# Nanobody variants against a Leptospira TlpA family reductase

A loop phenylalanine, just ahead of a Cys-Ile-Pro-Cys motif, is the most distinctive residue of the site examined here. The target is a TlpA family protein disulfide reductase from Leptospira, possibly a single domain of it, and the binder is a nanobody (VHH). All structures and binding effects described here are computed, and none is measured.

Target sequence: MNQVRNFCFLLGILTVLSFSSTVSSEEIENVPLYTLSQERKTLYNELPNLGPGDFLILNFTSSFCIPCKEEVPRLLSLVDTWTRSGRSSGKLVLWIVFLEDTRESAQAAAKDLKIGNRAEVLYDTLNTSMRRLRFSGTPTSYVVNGDRQILFKGSGYSEENWNRMLSALGAKR

Starting nanobody: QLQLVESGGGLVQAGGSMRLSCAASRNIDGYVVGWHRQAPGKQRELVAKILYTRTLYADSVKGRFTISRDNTKNTVYLQMNSLKVEDTAVYYCAAFDHRPNQYYWGQGTQVTVSS

A model of the two together, with the target as the first chain:
């Protein structure tokens, strides 16, 4: 009689431990994108290629984005500096995503910005990324790691957001 | 806060023409202004956009639709020619401001193309 009652009480205690919330950092949702060669590419297929200390900068832009014409060259310079630093830092991967652009308009804008091989150039003509990730316009940048964790999200281009992005890139070193 | 008011929608016969207007409550220099449309049961899609003199059109409307602006009236127009039944949708004017990085939307105007 008494052991059966104690067993039921212990089962009740065990169920209380299952209420623990583990949402300590926001996980980025997947976004389907297209390369300039019209191949489908998703964020979740790239992120497993990132190891400890590696980062992906996901920069949402448009060929119509005025402040992006200043921000993108600065991001390209950051990639150049990161690669040449010779420090024991990990990889920095840059994705530049053209929202509400055609393949042709994205290609022309990427050429004008002289992106070259310093970034992956992607486009999202239907702008599904803005709805899936719930941001409101361009430019918007994310820094993410291989575990899908958002280390930085910035709406707009400003020195404050730039410095916050640099800080997030240093937090893993 | 920027307000956008569409006008000019209605019923039109296939092959016909219609002009939509989007009047802004203030100067729209530096805004990317455009037209989006949503047909029943479909997602909203870009039709055309303009920034200063630069324009971009969806493939489905190229050669038939023309976006333009009159800065003295803070107004953007969509001239729609050779209309097809598949152009039937609610047409929304949108303006995008890079600071604070936000879209502003009009109420929409119905365009119905009858065969």
């Amino acid at each position: 009689m008494n052991q059966v009652r104690n067993f039921c009480f212990l089962l009740g205690i065990l169920t209380v431990l299952s209420f623990s919330s583990t949402v300590s950092s926001e996980e980025i949702e997947n976004v389907p994108l297209y390369t300039l060669s019209q191949e489908r590419k998703t964020l979740y297929n790239e992120l497993p290629n990132l190891g400890p200390g590696d980062f992906l900068i996901l920069n949402f832009t448009s060929s119509f984005c005025i402040p992006c014409k200043e921000e993108v060259p600065r991001l390209l310079s950051l990639v150049d500096t990161w690669t040449r630093s010779g420090r024991s830092s990990g990889k920095l991967v840059l994705w530049i995503v053209f929202l509400e652009d055609t393949r042709e308009s994205a290609q022309a804008a990427a050429k004008d910005l002289k992106i070259g091989n310093r970034a992956e150039v992607l486009y999202d003509t239907l702008n599904t990324s803005m709805r899936r990730l719930r941001f409101s316009g361009t430019p918007t940048s994310y820094v993410v790691n291989g575990d899908r964790q958002i280390l930085f999200k910035g709406s707009g281009y400003s020195e404050e957001n730039w410095n916050r992005m640099l800080s997030a890139l240093g937090a893993k070193r | 806060q920027l307000q956008l008011v569409e006008s000019g929608g209605g019923l039109v016969q296939a092959g016909g023409s219609m002009r939509l207007s989007c009047a802004a409550s203030r100067n729209i220099d530096g805004y990317v202004v455009g037209w989006h449309r949503q047909a029943p049961g479909k997602q909203r899609e870009l039709v055309a956009k303009i920034l200063y003199t630069r324009t971009l059109y969806a493939d489905s409307v190229k050669g038939r639709f023309t976006i333009s602006r009159d800065n003295t009236k803070n107004t953007v127009y969509l001239q729609m020619n050779s209309l097809k039944v598949e152009d039937t949708a609610v047409y929304y004017c949108a303006a995008f401001d890079h600071r604070p990085n936000q879209y502003y939307w009009g109420q929409g105007t119905q365009v119905t193309v009858s065969s």

Numbering runs sequentially along each chain and follows no antibody scheme. In the starting design, target Phe64 is surrounded by binder Val32 from CDR1 and Lys49, Leu51, Arg54 and Leu56 from CDR2. CDR3 reaches target Cys65 to Pro67 and the loop from Ser136 to Pro139. Each trial makes one or more swaps in the parent, meaning the best design up to that point.

## The side chains around target Phe64

Trial 1 makes the swap R54V in CDR2, where the arginine hydrogen-bonds to the backbone of target Ser63 and lies against Phe64. Predicted binding is far weaker, and the variant cannot be placed reliably on the target. A short, branched valine has no side-chain donor for Ser63 and probably covers less of the ring.

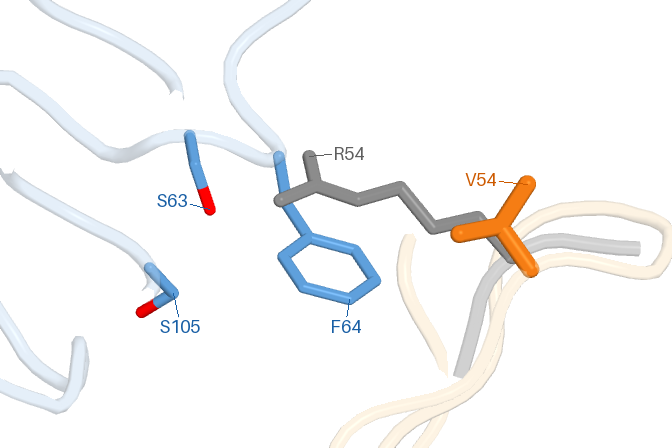
R54V overlaid on the parent's pose, with the old side chain in gray, the new one in orange and target Ser63, Phe64 and Ser105 in blue. These views use one predicted model apiece and draw its polar contacts as dashes; the text follows the consensus of the predictions, so the two can differ.

Trial 2, L56V, shortens another CDR2 side chain that rests on target Phe64. The variant ranks lower than the parent. No dependable bound structure emerges, but valine, one carbon smaller than leucine, plausibly falls short of the ring.

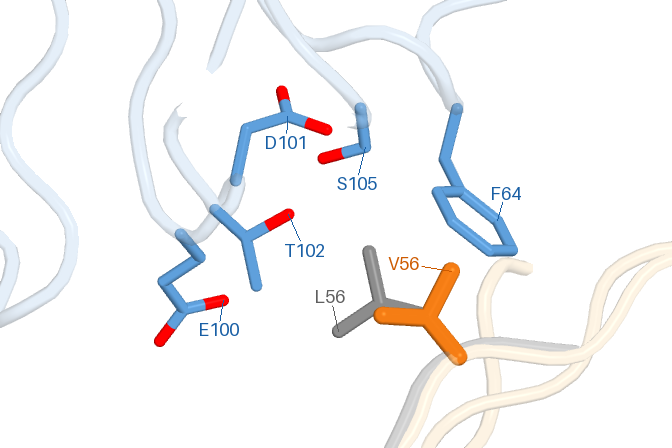
L56V overlaid on the parent's pose, near target Phe64, Glu100, Asp101, Thr102 and Ser105.

In trial 3, V32L enlarges the CDR1 valine that touches target Phe64. This swap is predicted to diminish binding sharply, and the starting design remains the parent. The variant's position on the target is uncertain, so crowding of the ring by the larger leucine is only an inference.

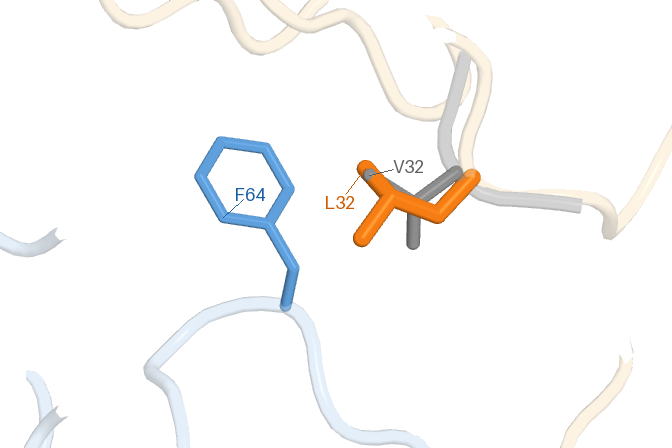
V32L beside target Phe64.

## CDR2 and CDR3 along the cysteine motif and the Gly137 loop

Trial 4 introduces H98Q in CDR3. The histidine hydrogen-bonds to the backbone of target Phe64 and Thr138 and sits against Cys65, Ile66 and Pro67. Predicted affinity is higher, and the variant becomes the parent. Gln98 keeps the packing and the Phe64 bond, while trading the Thr138 bond for one to the backbone of Ile66. Elsewhere, binder Lys49 gains a hydrogen bond to target Ser62, and binder Arg99 now touches target Pro67 and forms a salt bridge with Glu70. The flexible glutamine amide, both donor and acceptor, probably suits the backbone groups exposed where the target's helix begins.

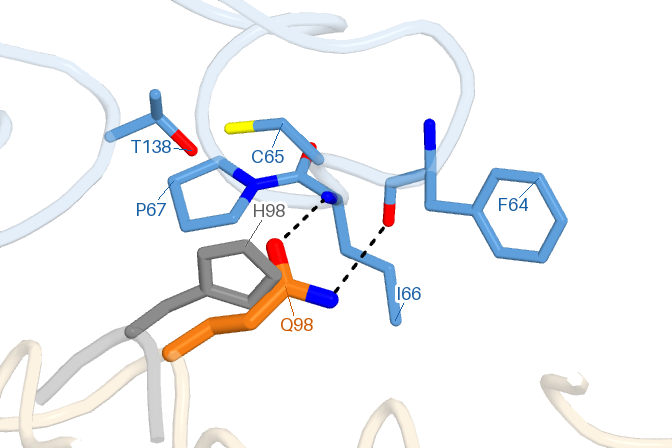
H98Q with target Phe64, Cys65, Ile66, Pro67 and Thr138.

Trial 5 combines R54K and N101F. In the parent, Arg54 contacts target Ser63 and Phe64 and lies near the like charge of Lys69. Binder Asn101 touches target Gly137 and hydrogen-bonds to Ser155 and the Thr138 backbone. The pair ranks lower and is not kept. Lys54 preserves the Ser63 and Phe64 contacts, while Phe101 spreads over target Ser136 to Thr138, Ser155 and Gly156 without hydrogen bonds. Binder Phe96 loses its contact with target Gly137, as does binder Tyr103 with target Met130. The bulky ring may displace its CDR3 neighbours, although this trial alone cannot separate the swaps.

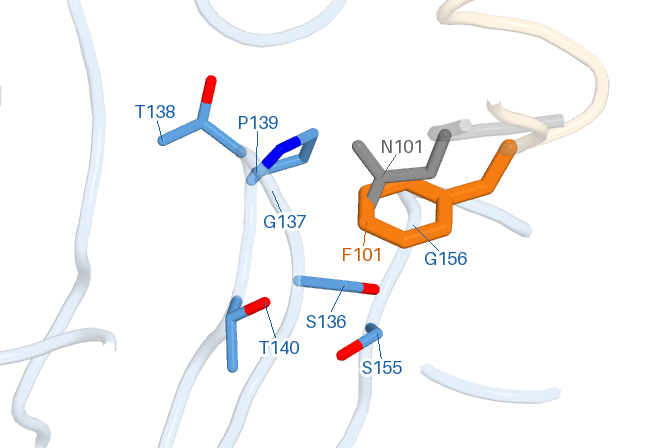
N101F with target Ser136 to Thr140, Ser155 and Gly156.

Trial 6 pairs I50N with L51F in CDR2. Ile50 only grazes target Phe64, whereas Leu51 is seated against both Phe64 and Ile66. Predicted binding is weaker. Asn50 remains marginal and Phe51 meets the same partners as leucine, while binder Tyr103 leaves target Ser136 and gains a hydrogen bond to Glu100. These contacts do not clearly explain the result. A poorly fitting ring at 51 or a polar residue unsettling CDR2 at 50 could each contribute.

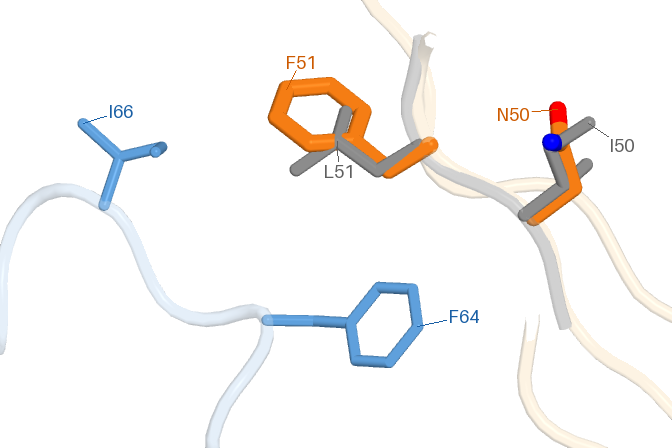
L51F and I50N near target Phe64 and Ile66.

Trial 7, Q98I, replaces the glutamine that bonds to the backbone of target Phe64 and Ile66 and lies along Cys65 to Pro67. The variant ranks far lower, and its bound arrangement is unresolved. Isoleucine cannot form those hydrogen bonds, and its branched shape may also fit badly so close to the target's backbone.

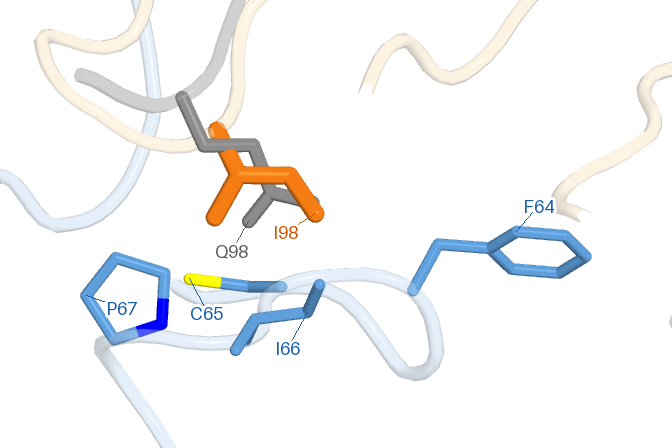
Q98I overlaid on the parent's pose, with target Phe64 to Pro67.

Trial 8 makes T53D at a CDR2 position with no consistent target contact. Predicted affinity is essentially unchanged, and the parent is retained. The aspartate finds no lasting partner either, which probably explains why the added charge is tolerated.

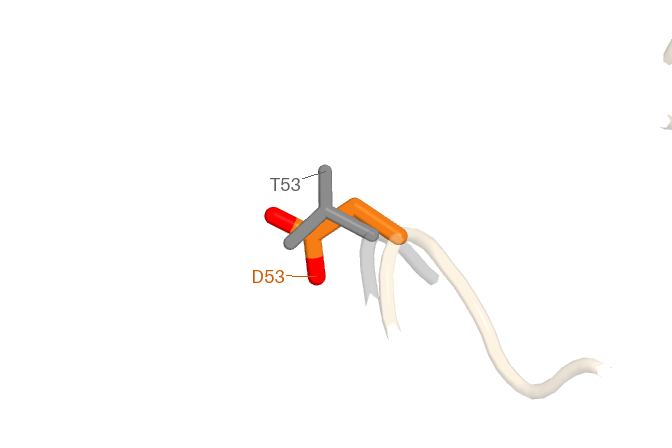
T53D, with no target residue near enough to be drawn.

In trial 9, R99Y replaces the CDR3 arginine that touches target Pro67 and pairs with Glu70. The variant ranks about level with the parent and is not carried forward. Tyr99 makes no persistent contact, and binder Tyr103 loses its packing against target Ser136. The salt bridge therefore seems to contribute little, as is common for charge pairs exposed to water.

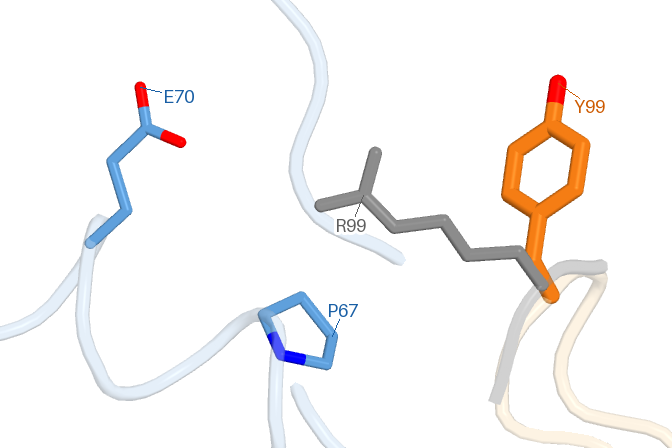
R99Y with target Pro67 and Glu70.

Trial 10, L51R, puts a charged residue in place of the leucine on target Phe64 and Ile66. The swap is predicted to diminish binding. Arg51 still touches both, and binder Tyr103 exchanges its contact with target Ser136 for a hydrogen bond to Glu100. Binder Lys49 and Arg99 lose their respective bonds to target Ser62 and Glu70. The arginine's aliphatic stem can probably stand in for some of the leucine's packing, but its charged tip is a poor match for this nonpolar patch.

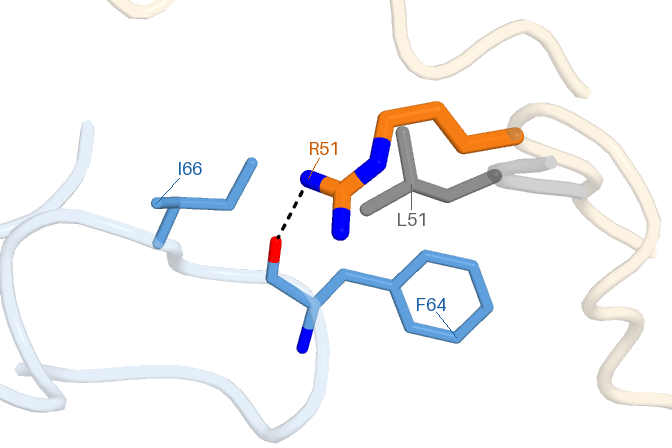
L51R with target Phe64 and Ile66.

Trial 11, F96Y, adds a hydroxyl to the CDR3 ring that rests on target Gly137. Predicted binding stays about the same, so Phe96 remains. Tyr96 keeps that contact and bonds to the Thr138 backbone. However, binder Gln98 no longer packs against target Ile66, and binder Lys49 and Arg99 lose their bonds to target Ser62 and Glu70. The gain and the losses may cancel.

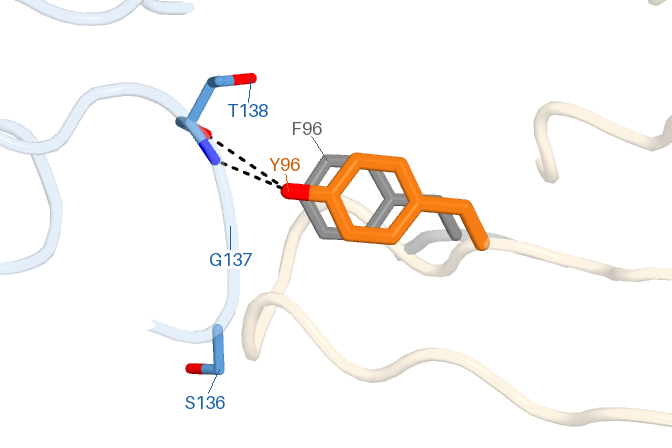
F96Y with target Ser136, Gly137 and Thr138.

Trial 12 combines Q98I and R99V, replacing the glutamine bonded to the backbone of target Phe64 and Ile66 and the arginine that meets Pro67 and Glu70. Predicted affinity is far lower, with no trustworthy model of the complex. Q98I alone produces a large drop, so it is probably enough to account for this one. The separate effect of Val99 is unknown.

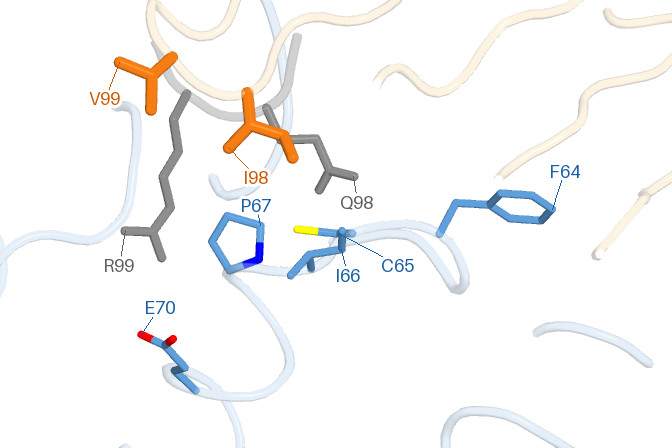
Q98I and R99V overlaid on the parent's pose, with target Phe64 to Pro67 and Glu70.

Trial 13, L51S, places a small polar residue where leucine contacts target Phe64 and Ile66. Predicted binding is much weaker, and the variant has no well-defined placement. Serine probably leaves the nonpolar patch uncovered. This fits the milder losses of the Phe51 and Arg51 variants, which still reach both target residues.

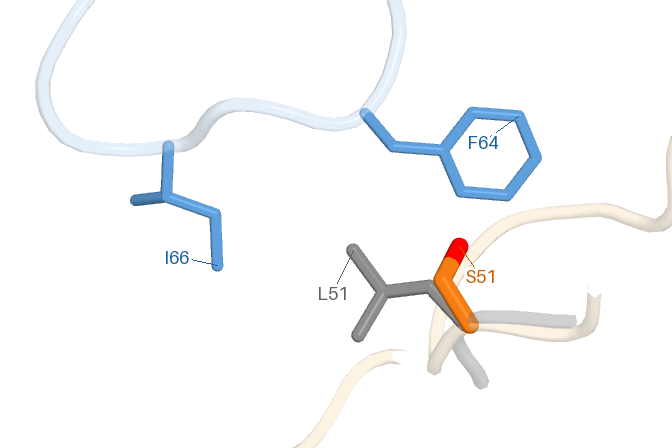
L51S overlaid on the parent's pose, with target Phe64 and Ile66.

## Target Ser63 and the Ser136 to Gly156 surface

Trial 14 pairs R54K with N101I. Binder Arg54 contacts target Ser63 and Phe64 near Lys69, and binder Asn101 touches target Gly137 while bonding to Ser155 and the Thr138 backbone. Together the swaps are predicted to boost binding, and both pass into the new parent. Lys54 keeps the arginine's bond and packing without the close approach to Lys69, while Ile101 lies against target Ser136, Gly137 and Thr138. Binder Lys49 loses its bond to target Ser62, and binder Tyr103 loses contact with target Met130 and Ser136.

This variant differs from that of trial 5 only at position 101, so isoleucine is favored over phenylalanine there, perhaps because it covers the loop without disturbing binder Phe96. How the gain over the parent divides between Lys54 and Ile101 is unresolved.

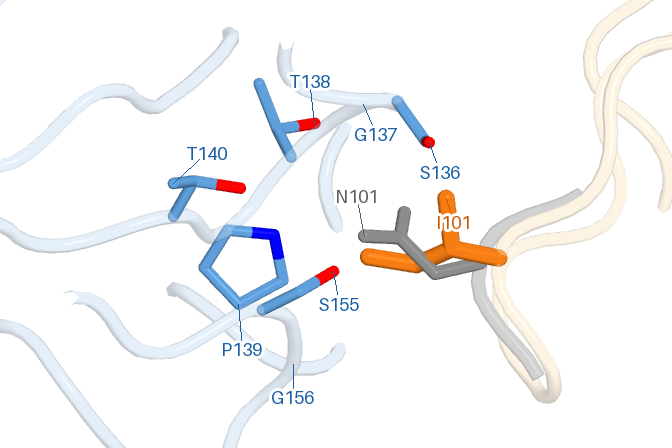
N101I with target Ser136 to Thr140, Ser155 and Gly156.

Trial 15, P100G, replaces a CDR3 proline that has no sustained contact with the target. The variant ranks higher and becomes the parent. Gly100 also lacks a regular partner, but binder Ile101 exchanges its contact with target Thr138 for one with Gly156, and binder Tyr103 returns to target Met130. The effect is probably indirect, with glycine allowing backbone angles that help its neighbours settle.

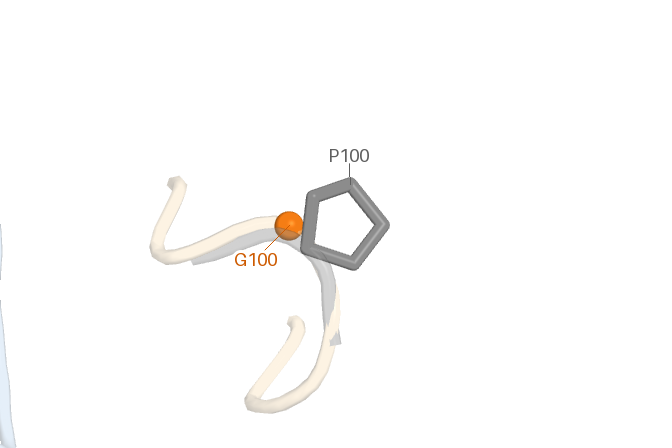
P100G, with no target residue near enough to be drawn.

## The interface as a whole

The best design overall carries R54K, H98Q, P100G and N101I. It ranks far higher than the starting nanobody, and its interface is predicted with confidence.

Final nanobody: QLQLVESGGGLVQAGGSMRLSCAASRNIDGYVVGWHRQAPGKQRELVAKILYTKTLYADSVKGRFTISRDNTKNTVYLQMNSLKVEDTAVYYCAAFDQRGIQYYWGQGTQVTVSS

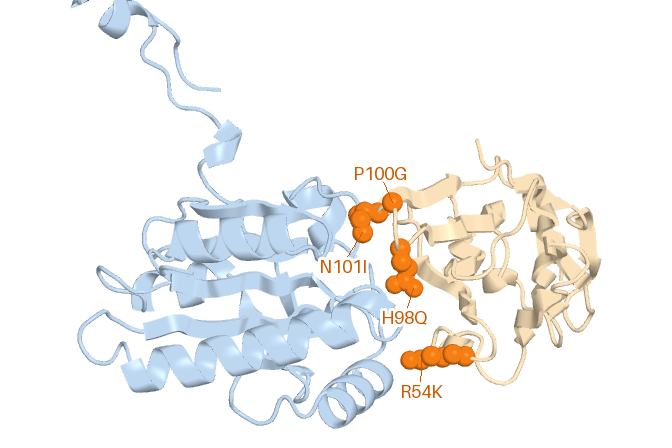
The final complex, with the target in pale blue, the binder in pale orange and the side chains that differ from the start as orange spheres.

The predictions favor a closely fitted enclosure around target Phe64, with a small valine at binder position 32, leucines at 51 and 56, and Lys49 alongside. Position 54 suits a long side chain, lysine or arginine, that can lie on the ring and donate a hydrogen bond to the backbone of target Ser63.

In CDR3, they favor glutamine at 98 to engage the backbone of target Phe64 and Ile66, and a flexible glycine at 100. A medium-sized aliphatic residue, isoleucine, does well at 101, though it is tested only with Lys54. Either phenylalanine or tyrosine serves at 96 against target Gly137. Framework His36 and Gln43 hydrogen-bond to target Glu100 and Arg131, respectively, but no trial tests their importance. The single swaps at binder positions 53 and 99 make little difference.

The predictions argue against enlarging binder position 32, shortening 54 or 56 to valine, placing a small polar or charged residue at 51, replacing the amide at 98 with a branched hydrocarbon, or putting a bulky ring at 101.